Side-chain replacements in a minibinder against a bacterial carrier domain-containing protein

The target is a bacterial carrier domain-containing protein.

Target sequence: MRKLTIEHLNQIIHECMGEPNIVTEDGLDNTFPELGCDSLAILQVEARLTQDFGVPIQELMFQKMTPRLALAYVNDNAANNDYIHMGV

Starting binder sequence: SIMRKQIIKIIKMAIEYATKLIAGKGDAKKLYKRLIGGLKSLKELMKPQGLVDDEVSEEIKKLIEKAKKSDSNDDEVKKEMLKLLKKLLKIAQ

Nothing here rests on binding measurements; the structures and effects are all predictions.

The first step, K33S, left the ranking about where it was. Binder Lys33, in helix 2, had lain against target Gly18 and formed a salt bridge with target Glu19. Serine instead hydrogen-bonded to the target's Met17 backbone, while binder Arg34 picked up Glu19, perhaps compensating. The starting sequence remained the working design.

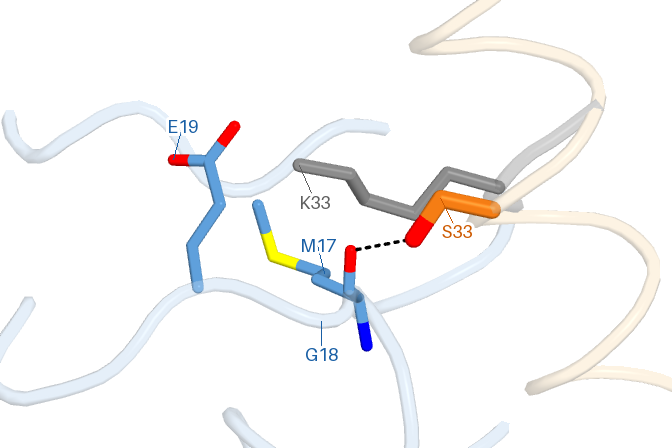
K33S beside target Met17, Gly18 and Glu19, with the old side chain gray, the new one orange and target residues blue. Each close-up shows one of several predicted models, with close polar atoms joined by dashes; the text follows the consensus of the predictions, so the two can differ.

Y17R, in helix 1, ranked far worse. The binder's tyrosine had hydrogen-bonded to target Asp38 while resting against Asp38 and Leu40. Arginine made a salt bridge with Asp38, bonded to target Ser39 and still reached Leu40, but helix 2 lost hydrogen bonds to target Gln44. Complementary charge apparently could not substitute for the ring's shape.

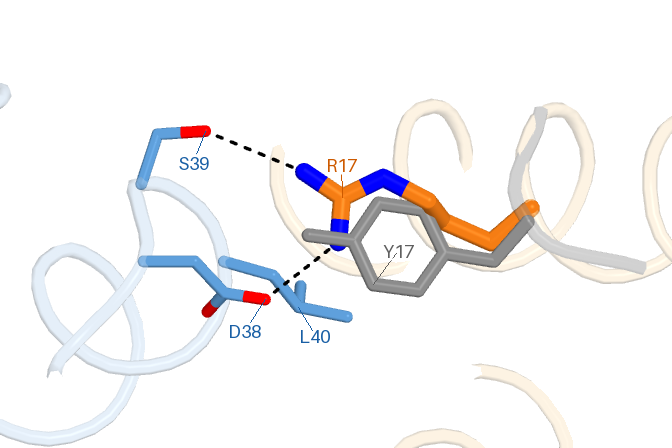
Y17R with target Asp38, Ser39 and Leu40.

The predicted effect of R34Q/K40F was negative. Binder Arg34 had touched target Met17 and paired with Asp38, whereas glutamine kept only a hydrogen bond to Asp38. Binder Phe40 made fuller contact with target Glu15 than lysine had. The lost salt bridge is a plausible cause, though neither replacement was tested alone.

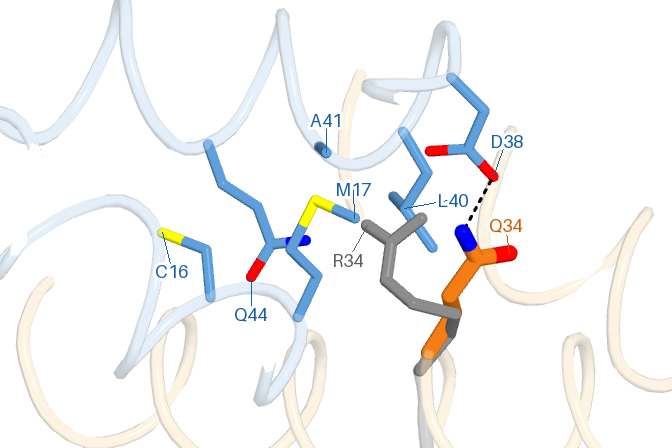
R34Q with target Met17, Asp38, Leu40 and Gln44.

K9R/Y17E was expected to reduce affinity sharply. Binder Arg9 leaned on target Leu43 just as lysine had. Glu17, however, lost the tyrosine's contacts with target Asp38 and only grazed Leu40. Removing the ring and putting a negative charge near an aspartate seems the likelier problem.

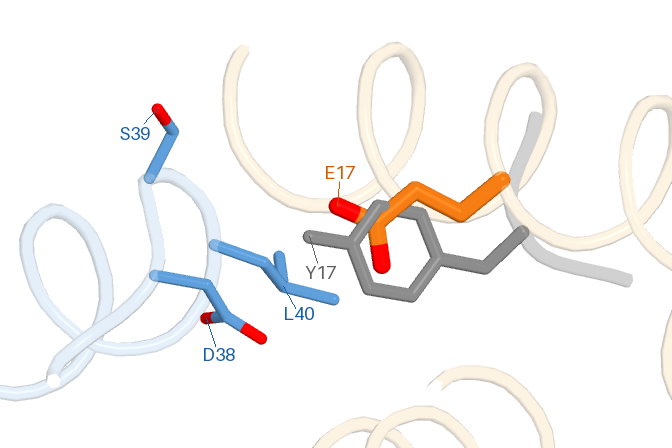
Y17E with target Asp38, Ser39 and Leu40.

K33M/E44D made no appreciable difference to the ranking and was not kept. Binder Met33 settled against target Met17 and Gly18, and binder Arg34 again took over the salt bridge to Glu19. Shortening binder Glu44 to aspartate lost a backbone hydrogen bond to target Gln51. Both positions appeared tolerant.

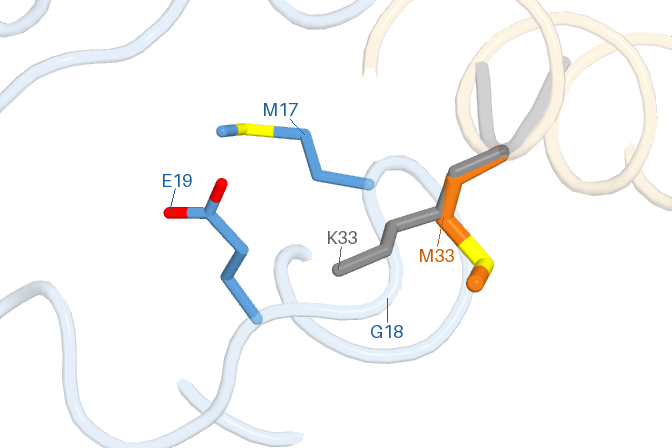
K33M with target Met17, Gly18 and Glu19.

I10K scored far below the working design. Binder Ile10 had sat against target Leu43 and Gln44, and the lysine variant could not be placed reliably on the target. Burying a charge in a snug nonpolar contact probably carried a heavy cost.

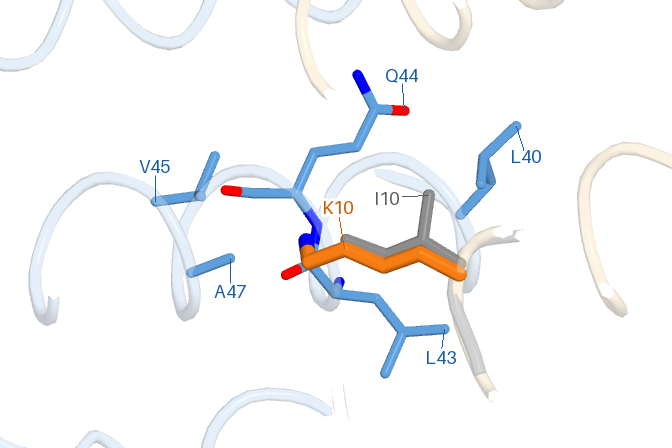
I10K laid onto the earlier design's pose, near target Leu40, Leu43, Gln44 and Ala47.

R34V/G38Y was also expected to hurt badly, and its docking position was uncertain. Valine could not supply binder Arg34's salt bridge to target Asp38. Binder Gly38 had sat just within reach of target Cys16 and Gln44, where a tyrosine might not fit. Either change could have been responsible.

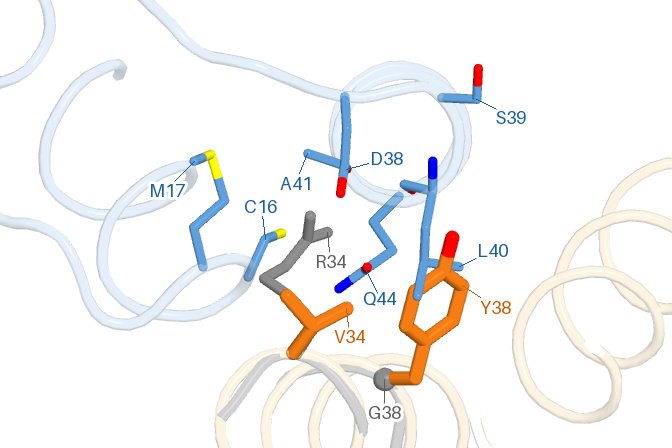
R34V/G38Y laid onto the earlier design's pose, near target Cys16, Met17, Asp38 and Gln44.

R34M/L45Y ranked worse. Binder Met34 touched target Met17, Asp38 and Leu40 but could not form a salt bridge. Binder Tyr45 retained leucine's contacts with target Ala47 and Gln51, reached Arg48, and hydrogen-bonded to the Gln44 and Arg48 backbone. These additions may have been too little to offset losing the arginine.

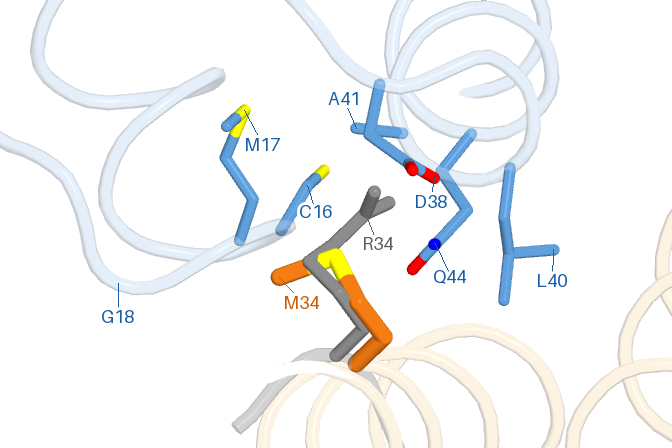
R34M with target Met17, Asp38, Leu40 and Gln44.

For M13F, the predicted effect was neutral. Phenylalanine covered the same target residues as the binder's methionine, Ser39, Leu40 and Leu43, while binder Tyr17 lost some contact with target Asp38. The ring seemed to fit without adding anything, so methionine stayed.

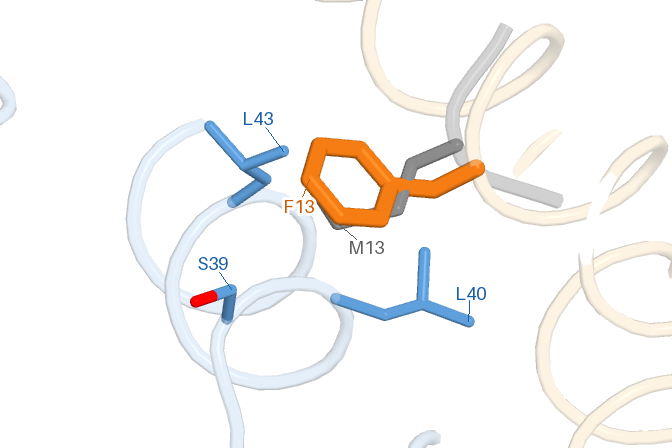
M13F with target Ser39, Leu40 and Leu43.

Q6M/S41L ranked much worse. Binder Gln6 had hydrogen-bonded to target Glu46 and the Leu43 backbone, and binder Ser41 to target Gln44. Met6 rested against Glu46, Ala47 and Thr50, and Leu41 against Gln44, with those bonds gone. This suggests that at least one position needed a polar group or could not accommodate the new shape.

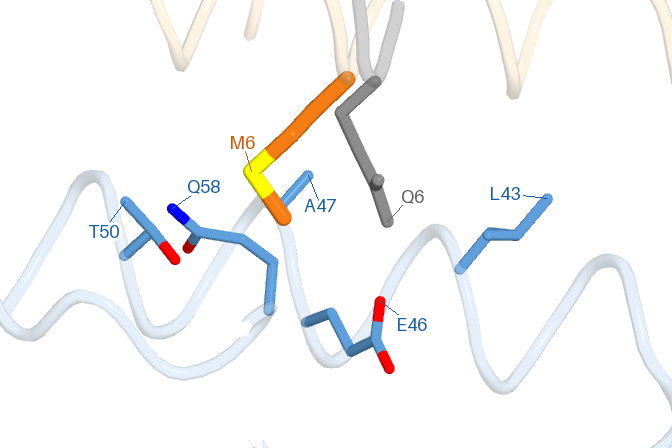
Q6M with target Leu43, Glu46, Ala47 and Thr50.

M13E/R34Y had a strongly negative predicted effect. Binder Glu13 bonded to target Ser39 but gave up methionine's contacts with Leu40 and Leu43. Binder Tyr34 touched target Met17 and Leu40 and made a backbone hydrogen bond to Gln44, without the salt bridge to Asp38. Both lost nonpolar contact and less favorable charge could have contributed.

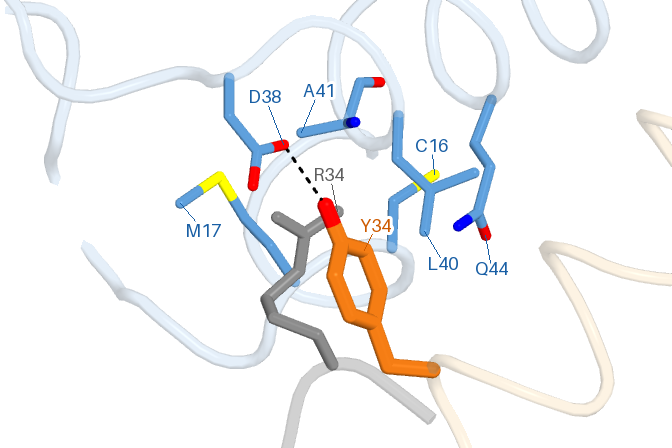
R34Y with target Met17, Asp38, Leu40 and Gln44.

A14I/P48I fell far below the working design in the ranking. Binder Ala14 and Pro48 had only brushed target Leu40 and Gln51, respectively, and the isoleucines made firmer contact. Elsewhere, binder Lys9 lost target Leu43 and binder Tyr17 loosened against Asp38. The added bulk may have displaced helix 1, although the contacts did not settle the cause.

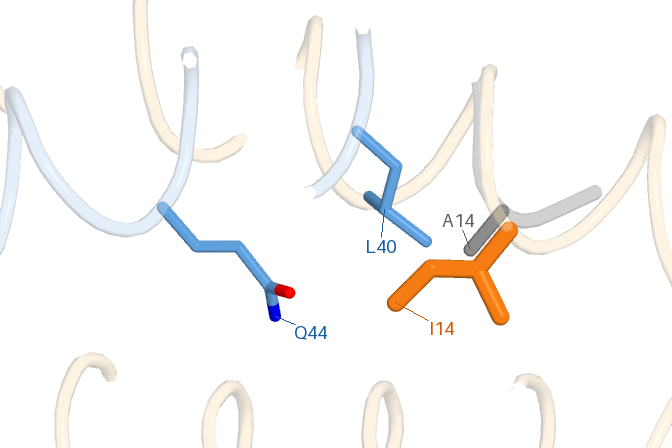
A14I with target Leu40 and Gln44.

G37Y/P48N was expected to enhance affinity and became the working design. Binder Tyr37 spread over target Met17 and Gly18, which glycine had no side chain to reach, and Asn48 drew against target Gln51. The backbone hydrogen bond to target Gln44 shifted from binder position 37 to Gly38, while binder Ser41 lost Gln44 and Leu45 lost Gln51. The newly covered surface probably outweighed those losses, but the credit belonged to the pair.

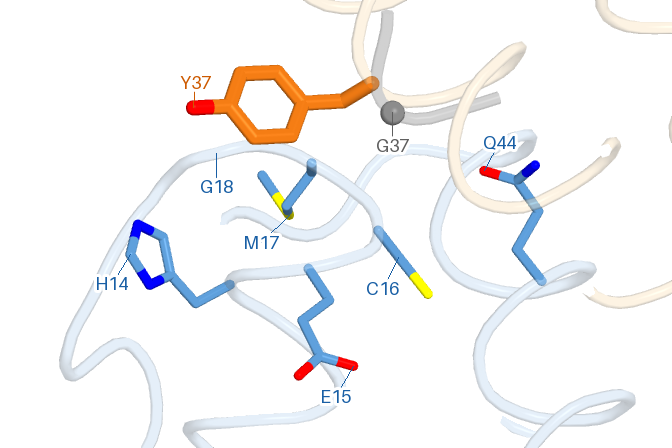
G37Y with target Cys16, Met17, Gly18 and Gln44.

K30Y, added to that design, ranked better and was carried forward. Binder Lys30, in helix 2, had made no lasting target contact. Tyrosine lay against target Asp38 and hydrogen-bonded to it, suggesting that a ring with a hydroxyl suited this spot. Binder Arg34 also gained a bond to the target's Cys16 backbone, and binder Gln6 switched its hydrogen bonding to target Thr50.

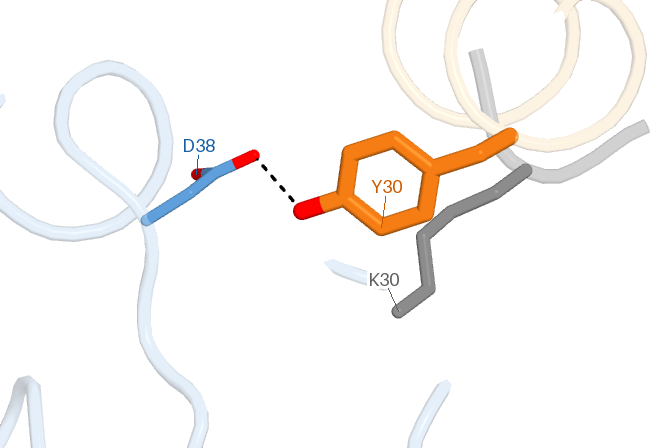
K30Y with target Asp38.

N48Q was expected to hurt, and asparagine was retained. Binder Asn48 by then both touched and hydrogen-bonded to target Gln51, and glutamine did the same. Binder Gln6 moved from target Thr50 back to Leu43 and Glu46, but the contacts offered no clear explanation for the drop.

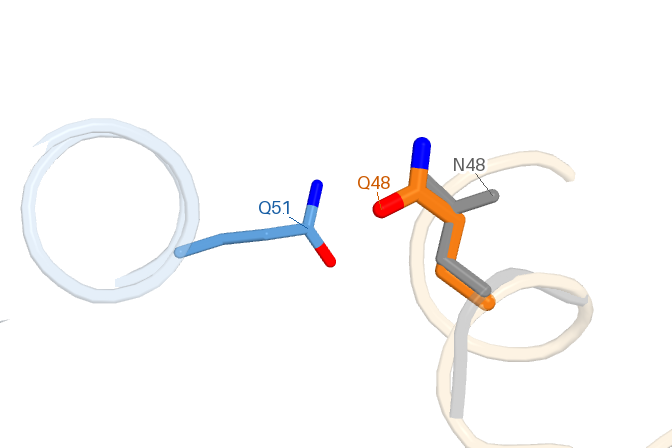
N48Q with target Gln51.

M13R/L85F scored above the working design and was kept. Binder Arg13 preserved methionine's contacts with target Leu40 and Leu43 and added a hydrogen bond to Ser39. Unlike the earlier glutamate, it apparently combined nonpolar reach with a useful polar tip. Binder position 85, in helix 4, had no persistent target contact with either side chain, though an indirect contribution could not be excluded.

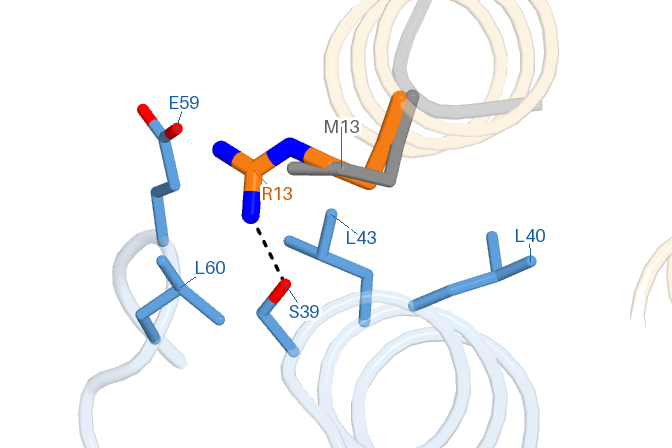
M13R with target Ser39, Leu40, Leu43 and Glu59.

The best design overall carried M13R/K30Y/G37Y/P48N/L85F. It ranked far better than the start, with a confidently predicted interface.

Final binder sequence: SIMRKQIIKIIKRAIEYATKLIAGKGDAKYLYKRLIYGLKSLKELMKNQGLVDDEVSEEIKKLIEKAKKSDSNDDEVKKEMLKLFKKLLKIAQ

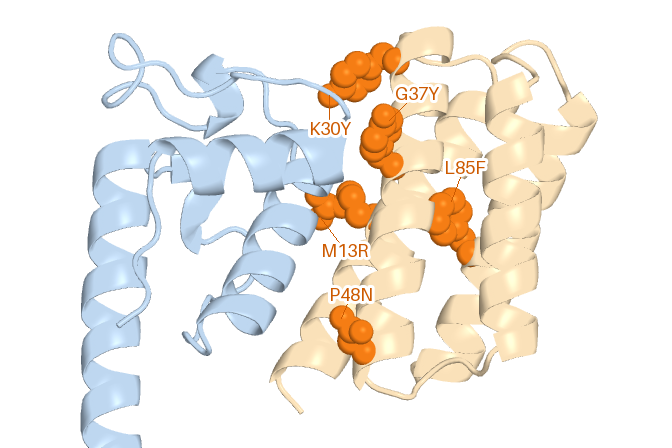
The final complex, with the target pale blue, the binder pale orange and side chains that differ from the start as orange spheres.

Taken together, the predictions favored nonpolar contact between binder helix 1 and target Leu40, Leu43 and Ala47. Binder Ile10 looked important, and position 13 accepted methionine, phenylalanine or arginine, all able to cover both leucines. Around target Asp38, the preferred binder residues were Tyr17 and Tyr30, each offering a ring and a hydrogen bond, and Arg34 with its salt bridge. Every variant lacking Arg34 ranked worse, although each carried a second replacement.

The favored design also placed binder Tyr37 over target Cys16, Met17 and Gly18, with polar binder residues Gln6, Ser41 and Asn48 bonding to target Thr50, Gln44 and Gln51. Binder position 33 was forgiving. The predictions argued against lysine at binder position 10, either charge at 17 and glutamine at 48. On weaker evidence from paired replacements, they also discouraged glutamate at 13, extra bulk at 14 or 38, and nonpolar substitutes at 6 and 41.